Interviewer: The target is a bacterial DUF6966 domain-containing protein.

Target sequence: MKYDQQLEELISLLLQSSENHWANYFTEALYLYNSGEKNKSYKKVLGAYGGMGSFNDIGLNFITNEEVERVLEIKKWLYSYSKKHKKNIFGF

Starting minibinder sequence: SREEILENIFEKTYESEAERYKLTDPKAKKRYKKKFIELKKKKLKEFAKKPGKKEAVKLLAEFILEITKAAREERRRIEAQ

Structure prediction before any mutation:
């Protein structure tokens, strides 16, 4: 499963659930990835997690329980993938 | 260029959603491709107006949703056979 395919599916599900802010947030991450700015995309995705009012705190309305489970699965996958592939500023 | 990046995203989304919804029926594929061509043309026209970053992000997100809807509609037709 490819990173951009997971982002695309997440964006679609977020739009279905009226989470326009987060849908637009991850759409920017998708654009960065496809423009060759992969590290910026990974950092953008990771920036959505943690803190008050973060992506971890959203409600998922107007979609099925199966679709909620899919969002949660993608959320876990994107975090793990982005953390693994992100490069530090200092080149470590 | 911005247009080349966008066309690549449009094509990848089109292919990915066809795979996700298992659009194997030739008639479904033809209708889906026709819808994709229409949506791509409409969106490229909007991007030609040189929207700012925030509006450009919204336009791209809208394209993704519309392609998903088109693929889901074809999936429903297949399941109703």
């Amino acid at each position: 499963m490819k990173y951009d395919q997971q982002l695309e599916e997440l964006i679609s599900l977020l739009l279905q659930s009226s989470e326009n802010h987060w849908a637009n947030y991850f759409t920017e991450a998708l654009y960065l990835y496809n423009s060759g700015e992969k590290n910026k995309s990974y950092k953008k995705v990771l920036g959505a997690y943690g803190g008050m009012g973060s992506f971890n705190d959203i409600g998922l309305n107007f979609i099925t329980n199966e679709e909620v489970e899919r969002v949660l699965e993608i959320k876990k996958w994107l975090y793990s993938y982005s953390k693994k592939h992100k490069k530090n500023i200092f080149g470590f | 260029s911005r247009e080349e990046i966008l066309e690549n995203i449009f094509e990848k989304t089109y292919e990915s959603e066809a795979e996700r919804y298992k659009l194997t029926d030739p008639k479904a594929k033809k209708r889906y491709k026709k819808k994709f061509i229409e949506l791509k043309k409409k969106k490229l026209k909007e991007f030609a107006k040189k929207p700012g970053k925030k509006e450009a992000v919204k336009l791209l997100a809208e394209f993704i949703l519309e392609i998903t809807k088109a693929a889901r509609e074809e999936r429903r037709r297949i399941e109703a056979q």

The effects discussed here all come from predicted structures, and real binding may differ.

What does K12E+E19D, in the binder's first helix, do?

Designer: Predicted binding is weaker. Binder K12 starts with a salt bridge to target D4 and a hydrogen bond to target N34, while binder E19 only grazes target Q5. The variant has no reliable placement on the target. Putting a negative charge near D4 is a plausible cause, although E19D may contribute.

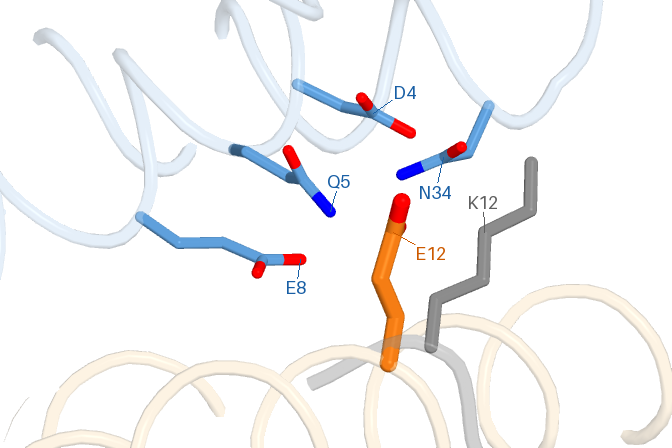
K12E beside target D4, Q5, E8 and N34, with the old side chain in gray, the new one in orange and target residues in blue. Each close-up shows one of several predicted models, with close polar atoms joined by dashes; the description keeps to bonds found in a majority of the models.

Interviewer: What about N8Y+K58Y on the starting design?

Designer: The pair is predicted to be deleterious. Binder N8 and K58 lie at the margins, just brushing the target's N34 and N24, respectively. With two tyrosines, the binding arrangement becomes uncertain. The rings may be too bulky, but such faint original contacts explain little.

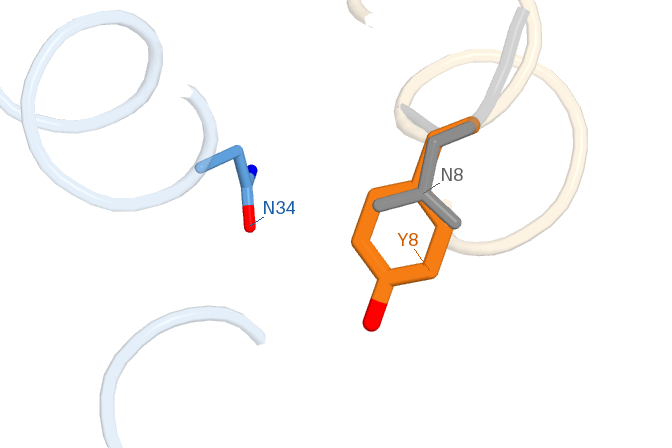
N8Y shown with target N34.

Interviewer: And S16R, also in the first helix?

Designer: Predicted binding is stronger. Serine hardly reaches the target's Q5 and E8. Arginine lies against D4, Q5 and E8 and forms salt bridges with both acids, so its length and positive charge seem to suit this patch. Binder T13 also gains a hydrogen bond to target E8, while binder E17 stops packing against that like-charged residue. S16R joins the baseline, the best design so far.

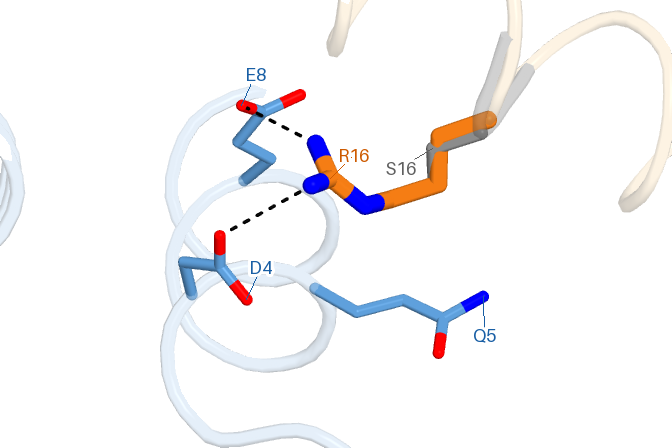
S16R with target D4, Q5 and E8.

Interviewer: How does R20S compare with that baseline?

Designer: It is predicted to be deleterious. Binder R20 makes only a glancing contact with target E9 in this baseline, and serine makes no lasting contact. Losing a positive charge near an acidic surface could matter, but the contacts alone don't account for the result.

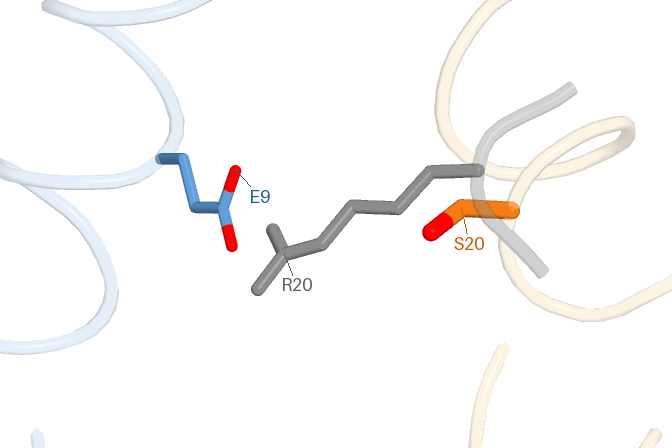
R20S near target E9.

Interviewer: What happens with R2H+I9S?

Designer: Predicted binding is much stronger. Binder R2 scarcely meets target Y31, whereas histidine both packs against it and hydrogen bonds to it. At binder position 9, serine replaces isoleucine's packing on target N34 with a hydrogen bond, a natural match for an amide.

In the third helix, binder K53, A56 and V57 also gain contact with Y31, though V57 leaves target N24. The binder appears to close more fully around the tyrosine. I can't divide the credit between the mutations, and both enter the baseline.

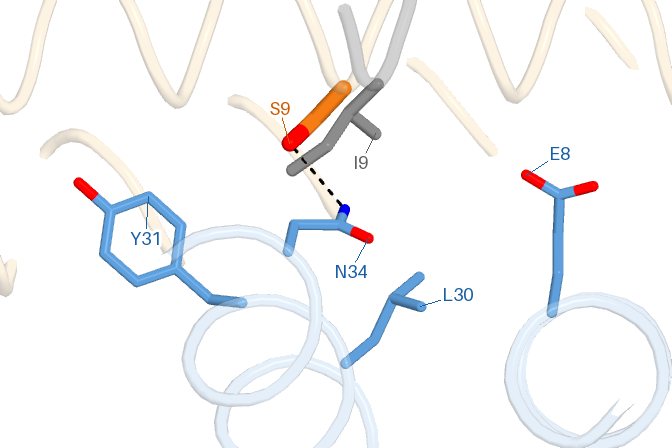
I9S with target E8, L30, Y31 and N34.

Interviewer: Where does L6W+R16Q leave things?

Designer: With much weaker predicted binding. Glutamine at position 16 contacts target Q5 and hydrogen bonds to its backbone, but gives up the salt bridges to D4 and E8. Tryptophan covers target Y31 and N34, where L6 only skimmed Y31, yet binder H2 and I5 lose their hold on Y31. The large ring may displace them. Gains elsewhere, including a salt bridge from binder K12 to target D4, don't compensate.

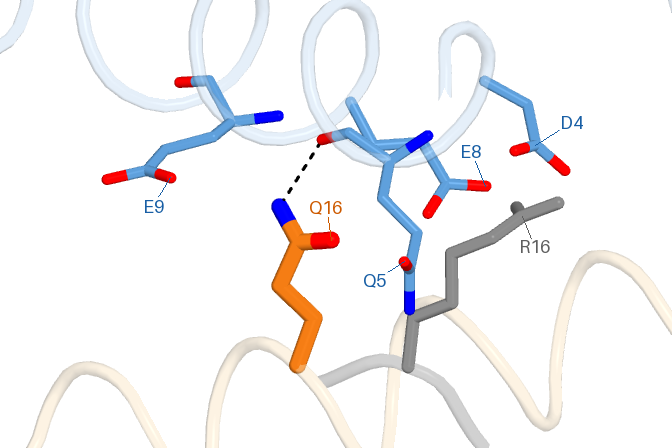
R16Q with target D4, Q5, E8 and E9.

Interviewer: And H2F+R16K?

Designer: That pair is predicted to be strongly deleterious. Phenylalanine still rests on target Y31 but cannot make histidine's hydrogen bond. Lysine keeps target D4 and Q5 but loses E8. Hydrogen bonds from binder R20 to target S12 and binder R72 to target Q16 also disappear. Arginine's broad charged tip may span two acids better than lysine's, though either mutation could drive the loss.

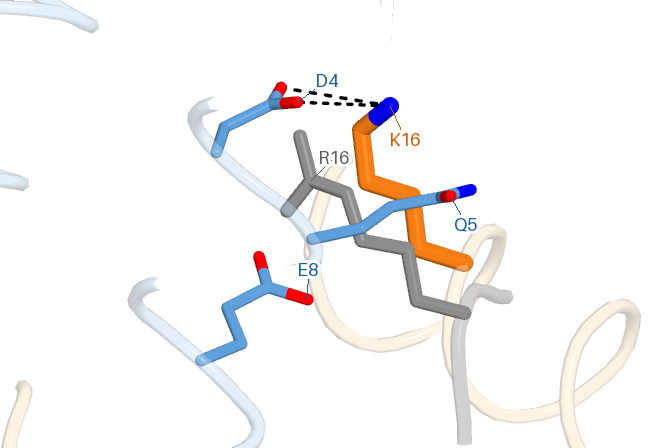
R16K with target D4, Q5 and E8.

Interviewer: What comes of E17R+L60R, one in the first helix and one in the third?

Designer: Predicted binding is far weaker, and no dependable complex emerges. Binder E17 sits near the like charge of target E8, so reversing it looks reasonable. However, binder L60 packs against target T27 and Y31, and arginine would push a charge into that snug contact. I suspect L60R, but the pair doesn't isolate it.

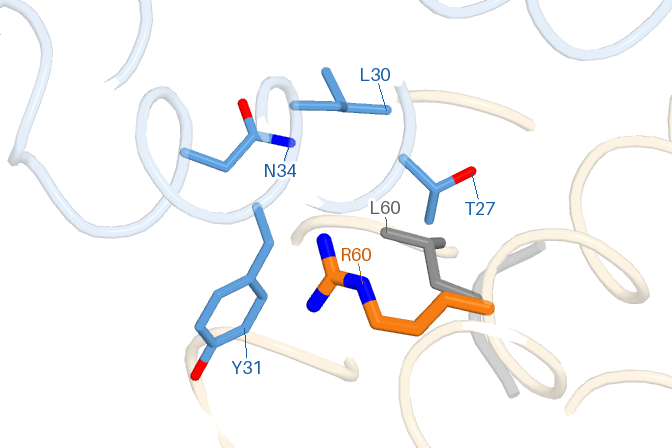
L60R with target T27, L30, Y31 and N34.

Interviewer: What does I5V do by itself?

Designer: It is predicted to be neutral. Valine touches the same target residues as isoleucine: Y31, N34 and S35. A branched hydrophobic side chain one carbon smaller evidently suffices. The baseline keeps I5.

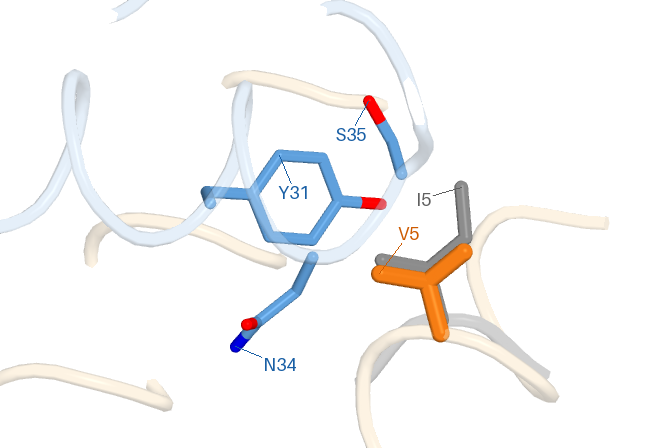
I5V with target Y31, N34 and S35.

Interviewer: How about K53E+A61H, both in the third helix?

Designer: Predicted binding is essentially unchanged. Glutamate at position 53 still leans on target Y31 but loses lysine's salt bridge to target E28. Histidine at 61 extends alanine's contact with target T27 to include L15 and N24. A loss and a gain may cancel, or both may be minor. Neither mutation is kept.

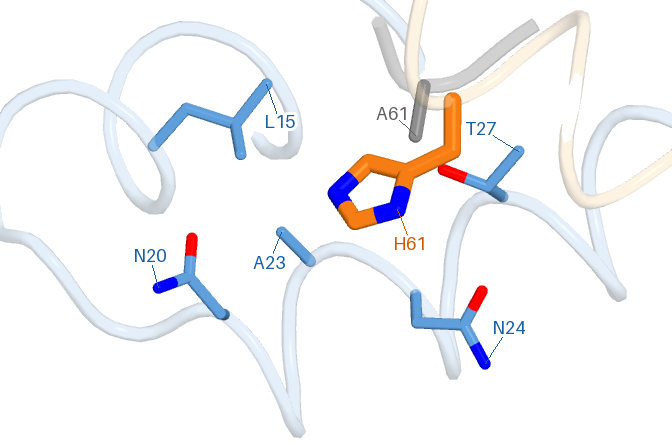
A61H with target L15, N20, A23, N24 and T27.

Interviewer: Returning to position 20, what about R20I?

Designer: This one is predicted to be neutral. In the current baseline, binder R20 packs against target E9 and hydrogen bonds to target S12, while isoleucine holds no consistent contact. Those interactions therefore seem dispensable. Serine's earlier cost might reflect its poorer support for a helix, or the different baseline. R20 stays.

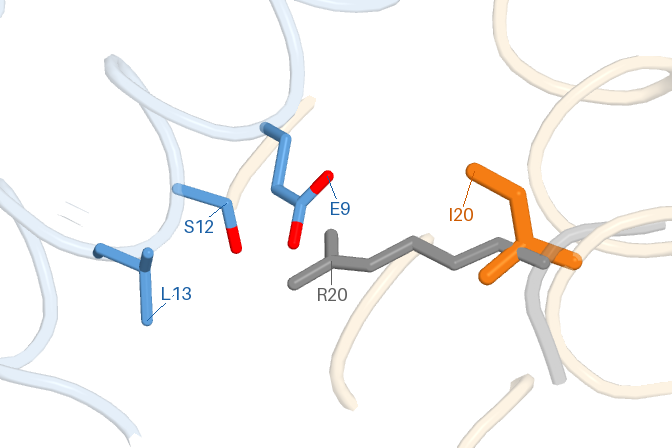
R20I near target E9, S12 and L13.

Interviewer: What is the effect of I5A+I64M?

Designer: Predicted binding is much weaker. Binder I5 covers target Y31, N34 and S35, and binder I64 sits against target I11, S12 and L15. With both changed, the binder has no well-defined position. Alanine may be too small where valine was enough, and flexible methionine may fit less well than isoleucine. Either could be responsible.

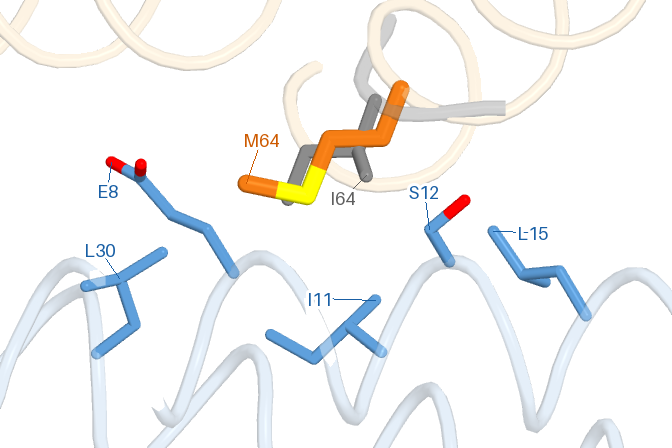
I64M with target E8, I11, S12, L15 and L30.

Interviewer: And E17D+R72I?

Designer: The combination is predicted to be highly deleterious, leaving no trustworthy binding arrangement. Isoleucine cannot supply binder R72's hydrogen bond to target Q16 or its salt bridge to target E67. Aspartate retains the negative charge that E17 holds near target E8, and it favors helices less than glutamate does. Both changes could hurt.

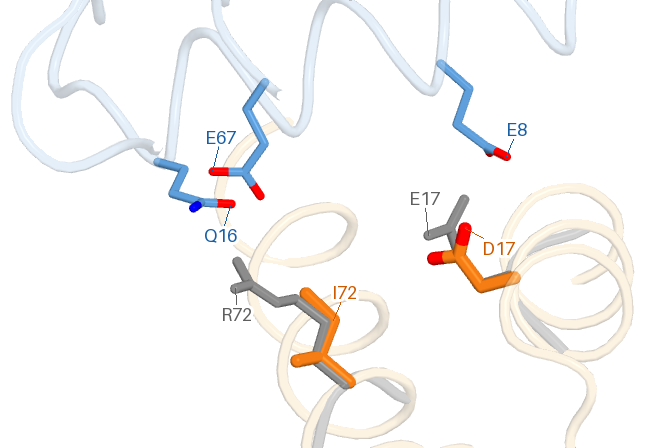
R72I and E17D laid onto the earlier design's pose, with target E8, Q16 and E67.

Interviewer: What about the neighboring mutations I64V+L65I?

Designer: They make predicted binding far weaker. Binder I64 contacts target I11, S12 and L15, but valine keeps only I11 and picks up E8. Isoleucine at 65 still meets target L15, and binder L60 gains target L30. Since both replacements remain hydrophobic, I infer that this patch is sensitive to size and branching, although I can't say which position matters more.

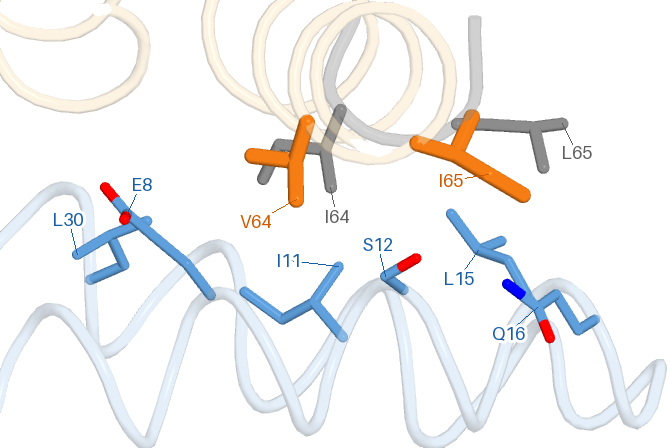
I64V and L65I with target E8, I11, S12, L15, Q16 and L30.

Interviewer: How does K53R+A61L fare?

Designer: It is predicted to be beneficial. Where alanine touches only target T27, leucine reaches L15, A23, N24 and T27, apparently filling spare room with nonpolar surface. Arginine at 53 stays against target Y31 and forms a salt bridge to E37 in place of lysine's bridge to E28. Binder L60 gains target L30, while binder R72 loses its hydrogen bond to target Q16. The added packing is an attractive explanation, but neither mutation appears alone. Both go into the baseline.

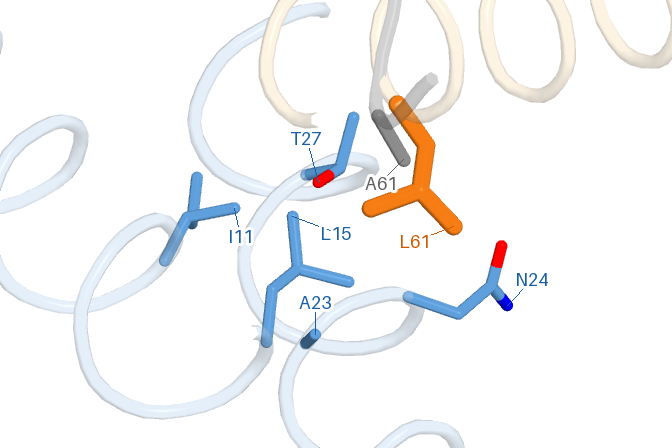
A61L with target I11, L15, A23, N24 and T27.

Interviewer: What does A18G+L65A do to that baseline?

Designer: Predicted binding is weaker. Binder L65 packs against target L15, which alanine can hardly reach. Position 18 has no persistent target contact either way, though glycine may loosen the first helix. Binder H2 and I5 also lose target Y31, while binder T68 gains packing on target Q16, suggesting a shift across the interface.

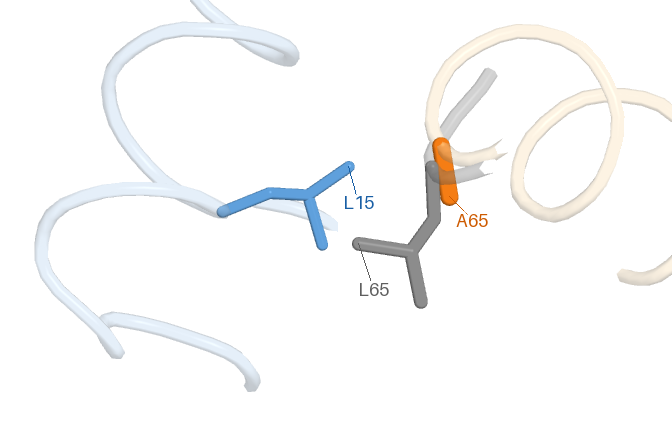
L65A with target L15.

Interviewer: And K12R+A56G?

Designer: The pair is predicted to be deleterious. Binder K12 now only brushes target D4, E8 and N34, and arginine makes a salt bridge to D4 and a hydrogen bond to N34. But glycine gives up most of binder A56's contact with target Y31 and may destabilize the third helix. Binder R20 also trades its packing and salt bridge with target E9 for a hydrogen bond to Q16. These losses may outweigh the new bonds.

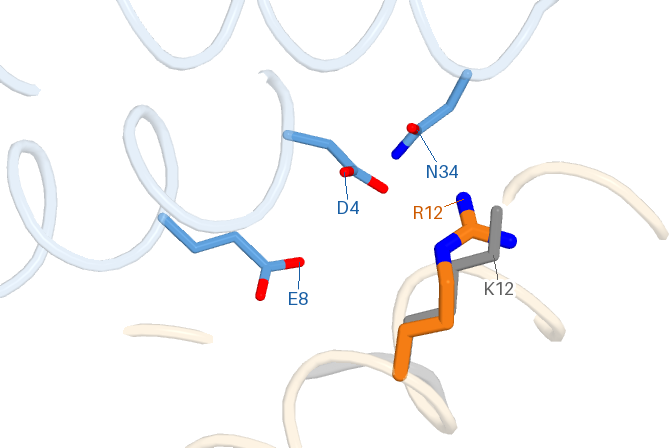
K12R with target D4, E8 and N34.

Interviewer: Which design comes out best overall?

Designer: The one carrying R2H+I9S+S16R+K53R+A61L. Its predicted binding is much stronger than the starting design's, and its interface is modelled with confidence.

Final sequence: SHEEILENSFEKTYEREAERYKLTDPKAKKRYKKKFIELKKKKLKEFAKKPGRKEAVKLLLEFILEITKAAREERRRIEAQ

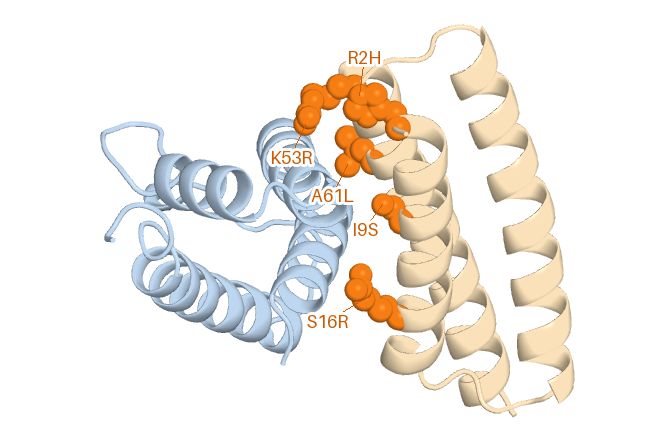
The whole final complex, with the target in pale blue, the binder in pale orange and side chains that differ from the start as orange spheres.

Interviewer: What does this target want from a binder?

Designer: The predictions favor surrounding target Y31. Binder H2 supplies a ring and a hydrogen bond, while I5, R53, A56, V57 and L60 pack around it, with valine equally acceptable at 5. Nearby, small polar S9 hydrogen bonds to target N34.

At the target's acidic D4 and E8, they favor arginine at binder position 16, the only gain traced to a single mutation. Binder T13 adds a hydrogen bond to E8. Around target I11, L15 and T27, they favor closely fitted hydrophobic side chains: binder L61, I64 and L65. Binder T68 and R72 provide polar side chains beside target S12 and Q16, and position 20 accepts arginine or isoleucine.

The predictions argue against negative charge at binder position 12, any charge at 60, bulky rings at 6, 8 and 58, replacing R16 or R72, glycine within the helices, and trimming or reshaping 64 and 65. These cautions rest on paired mutations, so each is tentative. Overall, the predictions favor added contacts that leave the packing around target Y31 and L15 intact.